# Tuning an antibody against a HicB family antitoxin

Our starting design is an antibody Fv modelled against a type II toxin-antitoxin system HicB family antitoxin from Bacillota, possibly just one domain of it. Every structure and outcome here comes from computation, and none from an experiment.

Target sequence: MKTLNDYMKMAYRMEIVEDKEEGGYVVSYPDLPGCITCGETIEAAVANAVDAKKAWIEAALEEEIEIHEPDNLEEDSGPFKLRIPRSLHR

Starting design: VH: EVKLVESGGGLVQPGGSLKLSCATSGFTFSDFPMYWVRQNSEKRLEWVAFIRFDGNIKFYADIVKGRFTISRDNAKNTLYLQMSRLKSEDTAMYYCTRDGEPKKSPHISFNYFGDWGQGTLVTVSA VL: DIQMTQTTSSLSASLGDRVTISCRASQDIYKYLNWYQQKPDGTVKLLIFYASRLQSGVPSRFSGSGSGTDYSLTISNLEQEDIATYFCQQGYRQPLTFGGGTKLEIL

A model of the two together, with the target as the first chain:
Amino acid sequence: MKTLNDYMKMAYRMEIVEDKEEGGYVVSYPDLPGCITCGETIEAAVANAVDAKKAWIEAALEEEIEIHEPDNLEEDSGPFKLRIPRSLHR
Amino acid sequence: EVKLVESGGGLVQPGGSLKLSCATSGFTFSDFPMYWVRQNSEKRLEWVAFIRFDGNIKFYADIVKGRFTISRDNAKNTLYLQMSRLKSEDTAMYYCTRDGEPKKSPHISFNYFGDWGQGTLVTVSA
Amino acid sequence: DIQMTQTTSSLSASLGDRVTISCRASQDIYKYLNWYQQKPDGTVKLLIFYASRLQSGVPSRFSGSGSGTDYSLTISNLEQEDIATYFCQQGYRQPLTFGGGTKLEIL
């Protein structure tokens, strides 16, 4: 069984979208449903997203929820590496 | 005990506007993400909008983006949907729904509709 | 977008029967699959979340199963109050999407 540390080392894709209506940036992890945060700058939003990933994985492990592992089309060493998601291949 | 009561529906002409309200009670409103879901005359259910428990994150279905605004007033335990530039395809029963899980972290939202109101009917016709 | 398909739109059964309602996703949704009951008066209730977890207050004759793309809701010992339309919904990715519904009628 994988641990929090194991999942935190996996490179989950982030999607960052500017919120033009209210300002700032929204960051989500498509493979971690409901793992979403925001920040006034890209730097703040990404820092908040790393905290959100940790909190999400901790909750999922506590509630015994299946945690989707990211696609491994390329080797990954962190949460910010470029990946080619399966949805882009279709 | 959990109560969600929608209001503000009615008949409106295309291009018109309506503001829906959802009065809530029986739970700590500020702990829960909230949604609007609609059901058309063909009985198809469609998610419309999402708002995080603190109001800082909002998402919309593509078909309503730019026309609808979700908001919440945590001091009044009320959820809102401002609808503008209404079209005939917006005709539906609009449901206020509460996420099935309270916040456990400001970064987590679980994506299911734990409690539903009775709905308020919006009819858009010329 | 993830399309949710309930191939059977209408189903008839007798009191006491066991019925199974199917739901298929257009891609793996990793058990983020929820079931709802809509009574004829329009009232909607959550029955099952995360494929198989029973919501508090829901009778144990309701159960859910499935993984990957294929999911089902089973109602054992069918009762008159189970006359309703049943919808599946995926919570894996936005936009959150529903199946077309399965209307259950009791003969």
């Amino acid at each position: 069984m994988k641990t929090l540390n194991d999942y935190m080392k996996m490179a989950y894709r982030m999607e960052i979208v500017e919120d033009k209506e209210e300002g700032g940036y929204v960051v989500s992890y498509p493979d971690l449903p409901g793992c979403i945060t925001c920040g006034e700058t890209i730097e703040a939003a990404v820092a908040n997203a790393v905290d959100a990933k940790k909190a999400w994985i901790e909750a999922a492990l506590e509630e015994e929820i299946e945690i989707h592992e990211p696609d491994n089309l390329e080797e990954d060493s962190g949460p910010f590496k470029l990946r080619i998601p399966r949805s882009l291949h279709r | 005990e959990v109560k969600l009561v929608e209001s503000g529906g009615g008949l409106v002409q295309p291009g018109g506007s309506l503001k829906l309200s959802c009065a809530t009670s029986g739970f700590t409103f500020s702990d829960f993400p909230m949604y609007w879901v609609r059901q058309n005359s063909e009985k198809r259910l469609e998610w419309v909008a999402f708002i995080r428990f603190d109001g800082n994150i909002k998402f919309y279905a593509d078909i309503v983006k730019g026309r609808f605004t979700i908001s919440r007033d945590n001091a009044k335990n009320t959820l809102y949907l401002q609808m503008s530039r209404l079209k005939s395809e917006d005709t539906a029963m609009y449901y206020c729904t509460r996420d099935g899980e309270p916040k456990k972290s400001p970064h987590i939202s679980f994506n299911y509709f734990g409690d539903w109101g009775q709905g308020t009917l919006v009819t858009v016709s010329a | 977008d993830i399309q949710m398909t309930q191939t059977t739109s209408s189903l008839s059964a007798s009191l006491g029967d066991r019925v199974t309602i199917s739901c298929r996703a257009s891609q793996d949704i990793y058990k983020y699959l929820n079931w709802y009951q809509q009574k004829p008066d329009g009232t909607v209730k959550l029955l099952i979340f995360y494929a198989s977890r029973l919501q508090s207050g829901v009778p144990s004759r309701f159960s859910g199963s499935g993984s990957g793309t294929d999911y089902s809701l089973t109602i054992s010992n069918l009762e008159q109050e189970d006359i309703a339309t049943y919808f599946c919904q995926q919570g894996y990715r936005q936009p959150l999407t529903f199946g077309g519904g399965t209307k259950l009628e009791i003969l």

H: and L: mark the antibody's heavy and light chains, and unprefixed residues belong to the target. Numbering runs sequentially along each chain, without an antibody numbering scheme.

CDR-H2 rests on the target strand from Ile36 to Cys38. CDR-H3 reaches from Gly34 and Thr37 to the helix carrying Ala55, Trp56 and Glu63. The light chain covers the loops around Pro33 and from Glu64 to His68.

At each step, a script makes one substitution in the incumbent, the best design so far.

## 1. H:Arg52→Tyr

Problem: Would H:Arg52→Tyr bind the target better or worse than the starting design?

Solution: Neither; the prediction is about the same. This CDR-H2 arginine only grazes Ile36, Thr37 and Cys38, and tyrosine grazes Ile36 alone. H:His107 also loses its packing against Ala52. Neither side chain seems to contribute much, and the starting design stays.

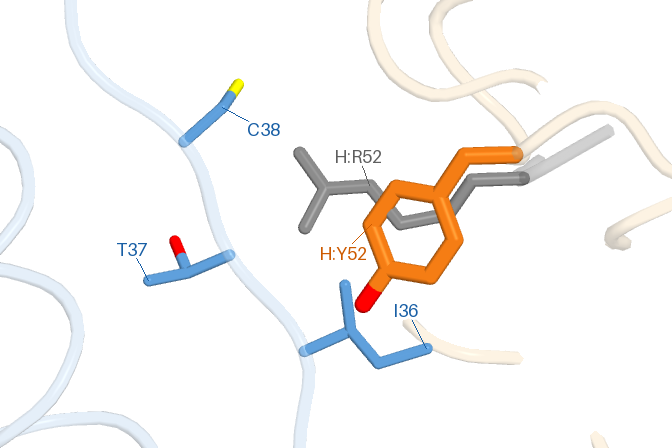
H:Arg52→Tyr beside Ile36, Thr37 and Cys38, with the old side chain gray, the new one orange and target residues blue. In every panel, a dashed line is a polar contact in that particular model; the text goes by what most predictions agree on, which may be fewer bonds.

## 2. L:Tyr30→Asp

Problem: Up, down or flat: where does binding go after L:Tyr30→Asp?

Solution: Flat, as modelled. Like the tyrosine, aspartate in this CDR-L1 position packs against His68 and hydrogen-bonds to it. It also puts a negative charge near Glu66, the pose shifts, and L:Arg93 loses its salt bridge to Asp31. Keeping hold of His68 may be enough, but the substitution is not adopted.

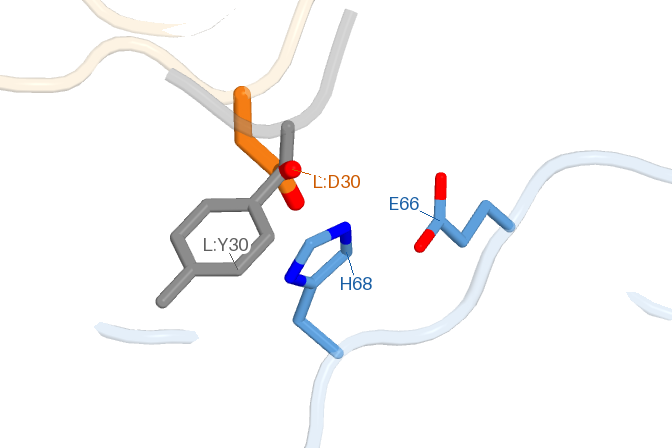
L:Tyr30→Asp with Glu66 and His68.

## 3. L:Tyr92→Trp

Problem: What would you expect from L:Tyr92→Trp?

Solution: Expect stronger binding, probably. The CDR-L3 tyrosine packs against Pro33, while tryptophan reaches Asp31 and His68 as well. Its larger ring system plausibly bridges the two target loops. Elsewhere, H:Lys103 now rests against Ala59 and Glu63, forming a salt bridge with the latter. This variant becomes the incumbent.

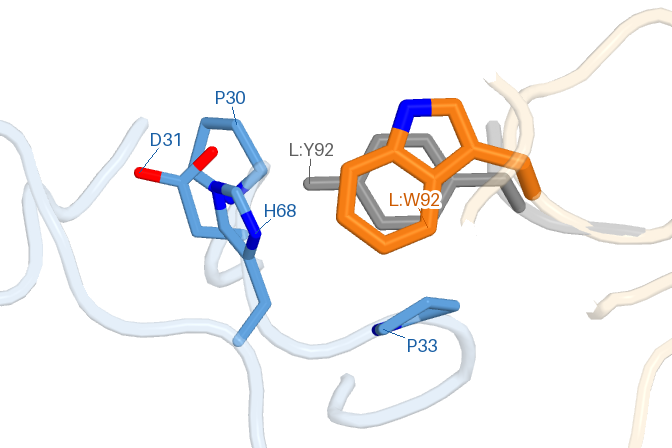
L:Tyr92→Trp among Pro30, Asp31, Pro33 and His68.

## 4. H:His107→Ser

Problem: Would H:His107→Ser be preferred over the incumbent?

Solution: No, the incumbent is predicted to bind better. This CDR-H3 histidine makes a backbone-to-backbone hydrogen bond with Ile36, hydrogen-bonds to Thr37 and packs against Ala52. Serine merely brushes Gly34 and Trp56. H:Ile108 picks up Ala59, Ala60 and Ile65, but H:Lys103 loses Ala59 and Glu63. Since even the backbone bond goes, histidine probably helps seat the loop.

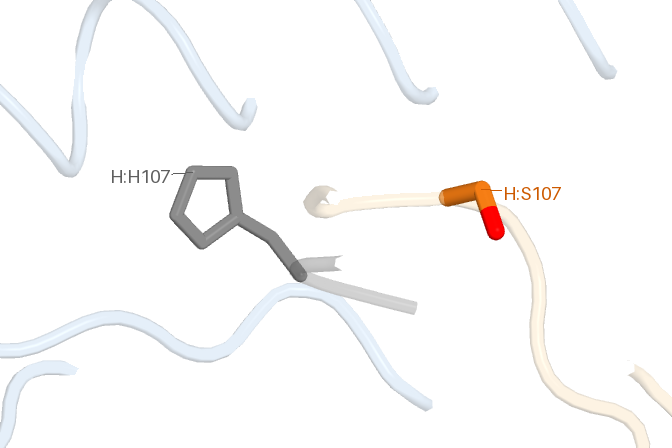
H:His107→Ser, with the old binder laid onto the new pose and no target residue near enough to draw.

## 5. L:Tyr30→Pro

Problem: Would L:Tyr30→Pro bind better or worse than the incumbent?

Solution: Worse, the model says. Both residues pack against His68, though H:Lys103 slips off Ala59. The contacts explain little here. Aspartate was tolerated, so proline's constrained backbone is a likelier cause than the missing aromatic ring.

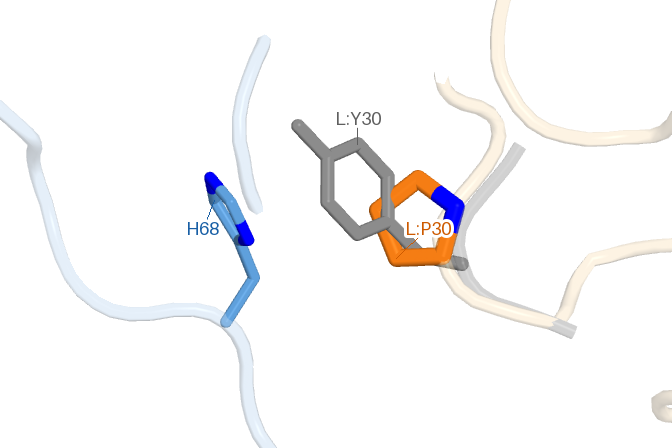
L:Tyr30→Pro next to His68.

## 6. L:Tyr32→Leu

Problem: Is binding up, down or flat after L:Tyr32→Leu?

Solution: Down, by prediction. Leucine keeps this CDR-L1 position's contact with Pro33, while H:Ile57 loses its packing on Val26. Aromatic rings stack well against proline, and a branched aliphatic side chain may be a poor replacement for that flat face.

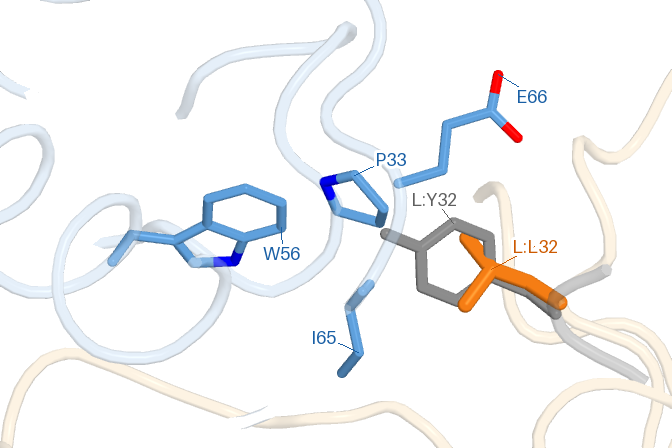
L:Tyr32→Leu with Pro33, Trp56, Ile65 and Glu66.

## 7. H:Ile57→Asn

Problem: What should we expect if H:Ile57→Asn is applied?

Solution: Weaker binding is likely. From CDR-H2, isoleucine covers Val26, Ile36, Thr37 and Cys38, whereas asparagine retains only Val26. This largely nonpolar strand surface appears to suit a hydrophobic side chain better than a polar amide.

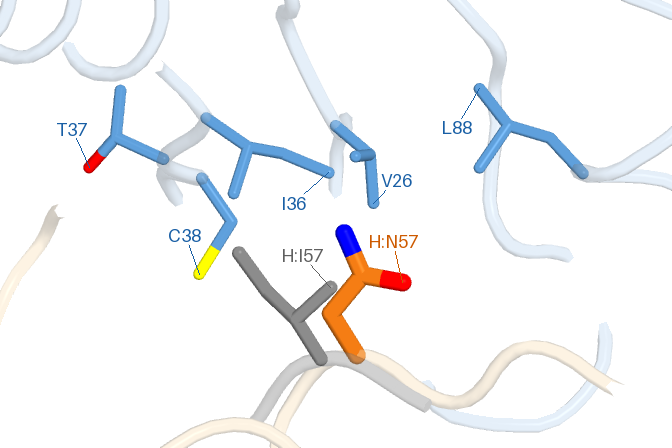
H:Ile57→Asn against Val26, Ile36, Thr37 and Cys38.

## 8. H:Phe110→Arg

Problem: Would H:Phe110→Arg be the preferred way to engage the target?

Solution: Yes, it is predicted to bind better. This CDR-H3 phenylalanine touched Ile65 at the start but has no steady contact in the incumbent. Arginine forms a salt bridge with Glu63, while H:Lys103 gives up its own, and L:Arg93 moves near the like-charged Arg13. Trading an idle ring for a charge that complements the acidic helix end seems to outweigh those costs. The new incumbent carries H:Arg110 and L:Trp92.

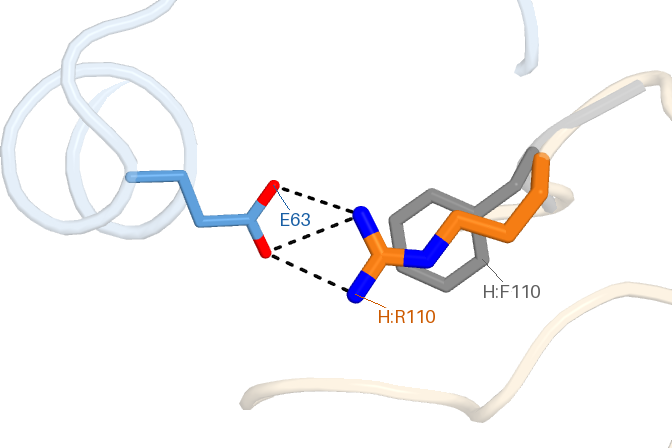
H:Phe110→Arg with Glu63.

## 9. L:Tyr32→Arg

Problem: Does L:Tyr32→Arg bind better or worse than the incumbent?

Solution: Far worse in the prediction. Arginine hydrogen-bonds to the backbone of Glu66 but abandons Pro33. A flexible, charged side chain apparently cannot make up for the nonpolar packing that tyrosine supplies.

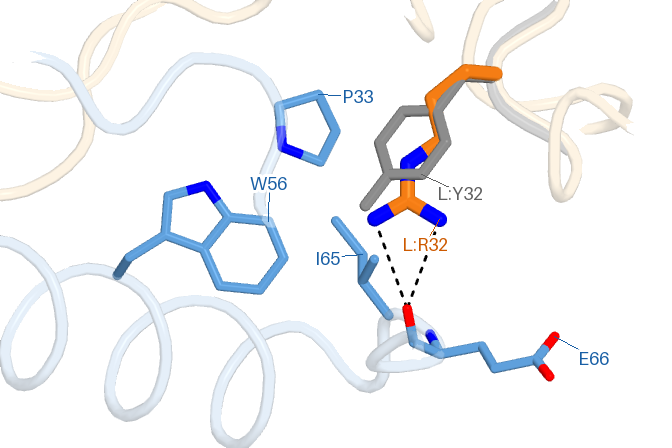
L:Tyr32→Arg amid Pro33, Trp56, Ile65 and Glu66.

## 10. L:Tyr50→Val

Problem: Up, down or flat for binding with L:Tyr50→Val?

Solution: The computed answer is down. This CDR-L2 tyrosine packs against Ile65 and hydrogen-bonds to the Glu66 backbone. Valine keeps the packing but has no hydroxyl for the bond, which may explain the drop. L:Lys31 gains a salt bridge to Glu66, while H:Lys58 loses its bridge to Glu22.

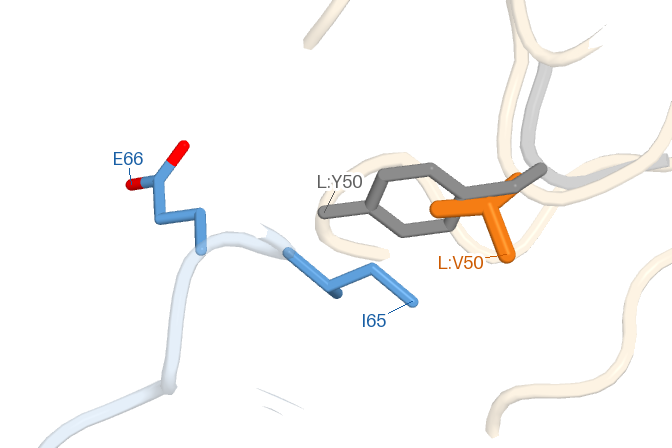
L:Tyr50→Val beside Ile65 and Glu66.

## 11. H:Phe53→His

Problem: What would you expect of H:Phe53→His?

Solution: Expect roughly unchanged binding. Although the position lies in CDR-H2, neither ring makes steady contact with the target, so the added polarity presumably has nothing to act on. The incumbent stays.

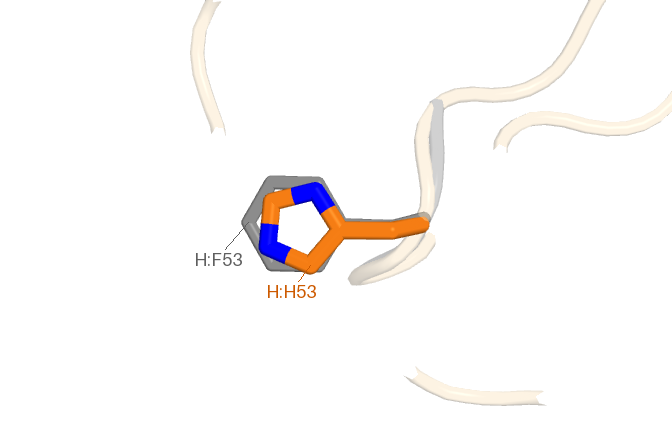
H:Phe53→His, with no target residue close enough to show.

## 12. H:Lys103→Gly

Problem: Would H:Lys103→Gly be favored over the incumbent?

Solution: No; neither is predicted to bind better. By now this CDR-H3 lysine only skims Ala59 and Glu63, and glycine just skims Glu63. With H:Arg110 supplying the salt bridge, the lysine looks dispensable, though it remains in the incumbent.

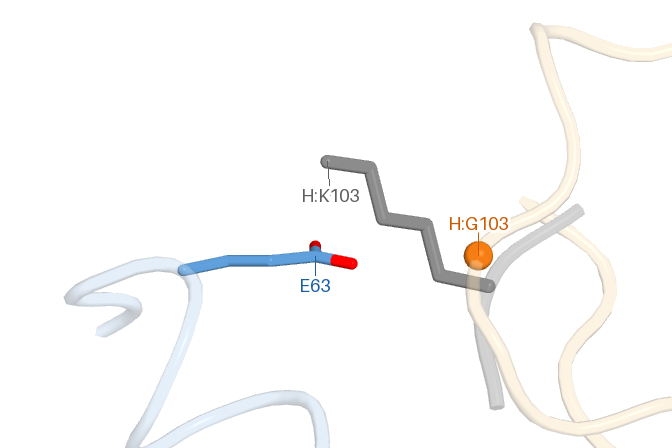
H:Lys103→Gly near Glu63.

## 13. L:Tyr30→Phe

Problem: Would binding be better or worse with L:Tyr30→Phe?

Solution: Neither; it is modelled as about the same. In the incumbent, tyrosine simply packs against His68, and phenylalanine does likewise. The hydroxyl seems unnecessary, but removing it gains nothing, so tyrosine stays.

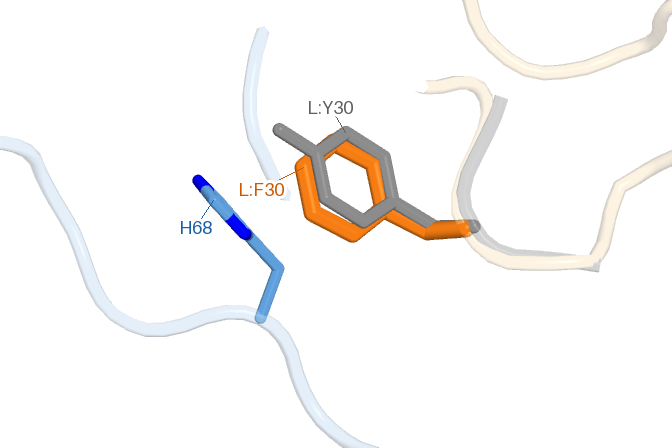
L:Tyr30→Phe alongside His68.

## 14. L:Tyr32→Gly

Problem: After L:Tyr32→Gly, is binding up, down or flat?

Solution: Predicted binding is sharply down. The ring that packs against Pro33 is gone, and the model can no longer place the antibody with confidence. We cannot read new contacts from that, but it suggests this side chain helps anchor the complex.

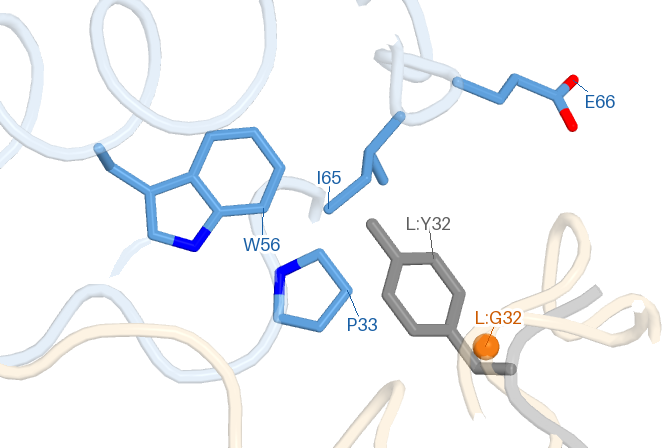
L:Tyr32→Gly with Pro33, Trp56, Ile65 and Glu66.

## 15. L:Tyr50→Ser

Problem: What would you expect L:Tyr50→Ser to do?

Solution: Expect much weaker binding. Serine has a hydroxyl but is probably too short to use it here: the Glu66 backbone bond disappears, and Ile65 is hardly touched. L:Lys31 again pairs with Glu66, without rescuing the result. Losing both packing and bond plausibly explains the steep fall.

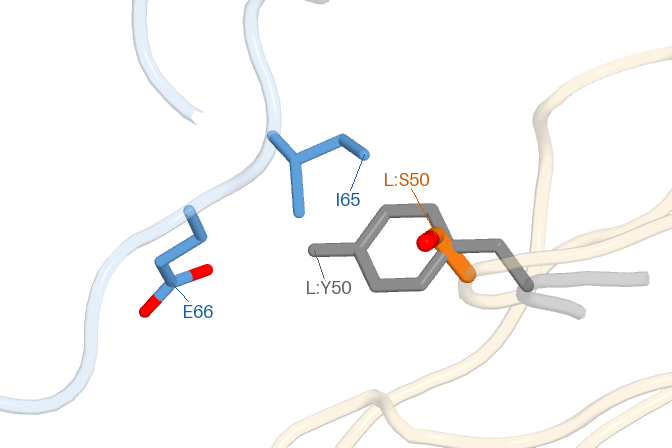
L:Tyr50→Ser beside Ile65 and Glu66.

## 16. L:Tyr50→Phe

Problem: Would L:Tyr50→Phe be preferred to the incumbent?

Solution: No, the incumbent has the stronger predicted binding. Phenylalanine preserves the packing on Ile65 and loses the bond to the Glu66 backbone. H:Lys104 gains packing on Glu62 and L:Lys31 bridges to Glu66, yet these do not compensate. As only the hydroxyl is removed, this is our clearest sign that its bond matters.

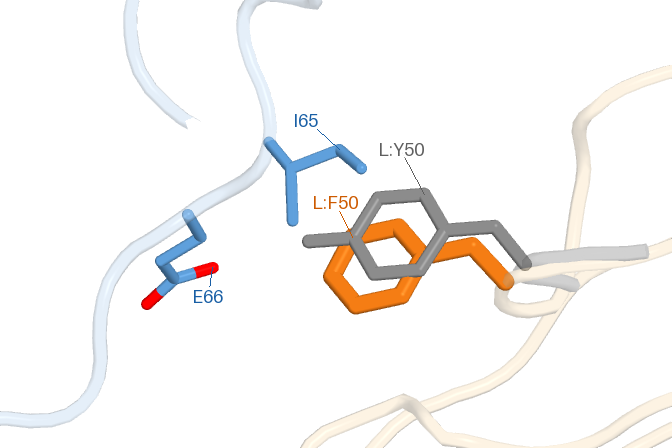
L:Tyr50→Phe with Ile65 and Glu66.

## 17. L:Gly91→Arg

Problem: Would L:Gly91→Arg bind better or worse than the incumbent?

Solution: Worse, as computed. Glycine and arginine both make only glancing contact with Pro33, so the contacts do not explain the drop. A bulky side chain might crowd CDR-L3 next to L:Trp92, but that is a guess.

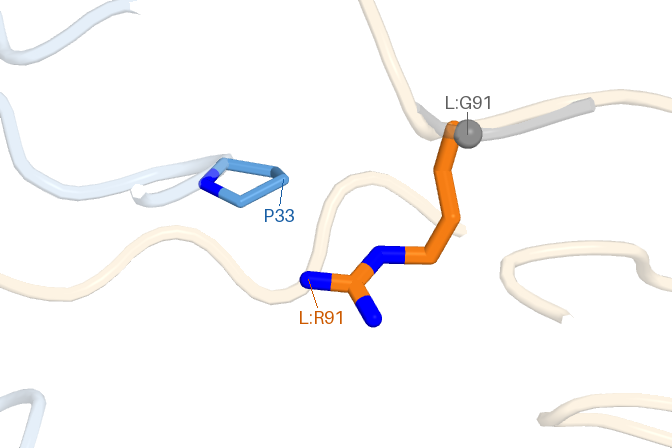
L:Gly91→Arg near Pro33.

## 18. L:Tyr32→Phe

Problem: Up, down or flat: how does binding respond to L:Tyr32→Phe?

Solution: Flat, according to the model. Phenylalanine keeps the packing against Pro33 and also touches Ile65. Set beside leucine, arginine and glycine, it suggests that the aromatic ring matters here and the hydroxyl is optional. The incumbent keeps its tyrosine.

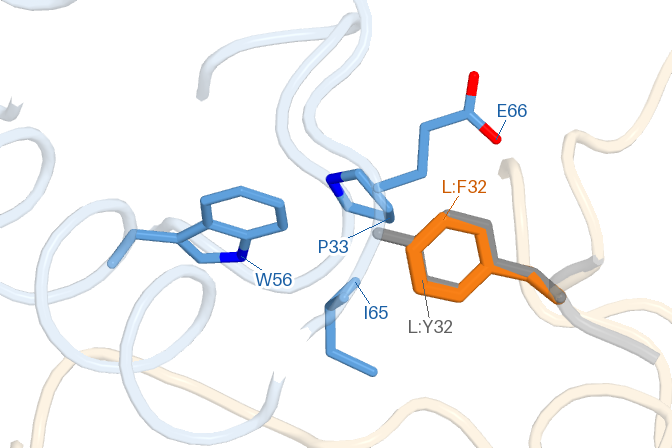
L:Tyr32→Phe among Pro33, Trp56, Ile65 and Glu66.

## The final design

The best design overall carries L:Tyr92→Trp and H:Phe110→Arg. It is predicted to bind far better than the start, and its interface is modelled with confidence.

Final sequences: VH: EVKLVESGGGLVQPGGSLKLSCATSGFTFSDFPMYWVRQNSEKRLEWVAFIRFDGNIKFYADIVKGRFTISRDNAKNTLYLQMSRLKSEDTAMYYCTRDGEPKKSPHISRNYFGDWGQGTLVTVSA VL: DIQMTQTTSSLSASLGDRVTISCRASQDIYKYLNWYQQKPDGTVKLLIFYASRLQSGVPSRFSGSGSGTDYSLTISNLEQEDIATYFCQQGWRQPLTFGGGTKLEIL

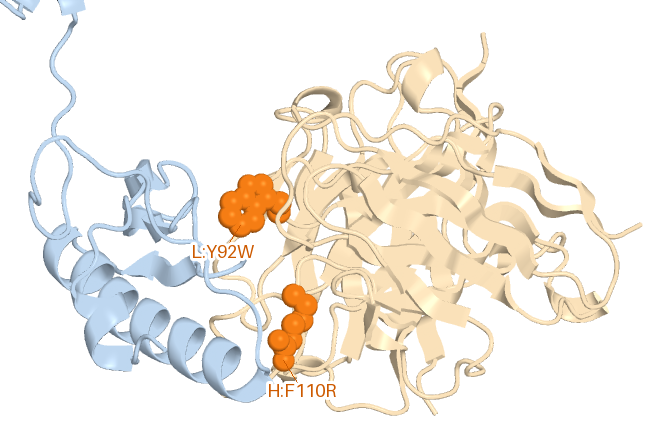
The whole final complex, with the target pale blue, the binder pale orange and side chains that differ from the start as orange spheres.

## What this target wants

On the light chain, the predictions favor aromatic rings around Pro33: tyrosine or phenylalanine at L:32, and tryptophan at L:92 to reach Asp31 and His68 too. At L:50 they favor tyrosine, whose ring packs on Ile65 while its hydroxyl reaches the Glu66 backbone.

On the heavy chain, they favor hydrophobic H:Ile57 over the strand surface, H:His107 beside Ile36, and positively charged H:Arg110 facing Glu63. The modelled interface also includes H:Phe59 on Val26 and Ile36, H:Ile108 on Ala55 and Trp56, and salt bridges from H:Lys58 to Glu22, H:Lys104 to Glu62 and L:Arg93 to Asp31, though none of these positions was varied.

H:52, H:53 and H:103 tolerate the substitutions tried, and L:30 accepts aspartate or phenylalanine. The predictions argue against proline at L:30, arginine at L:91, asparagine at H:57 and serine at H:107, and most strongly against arginine or glycine at L:32 and serine at L:50.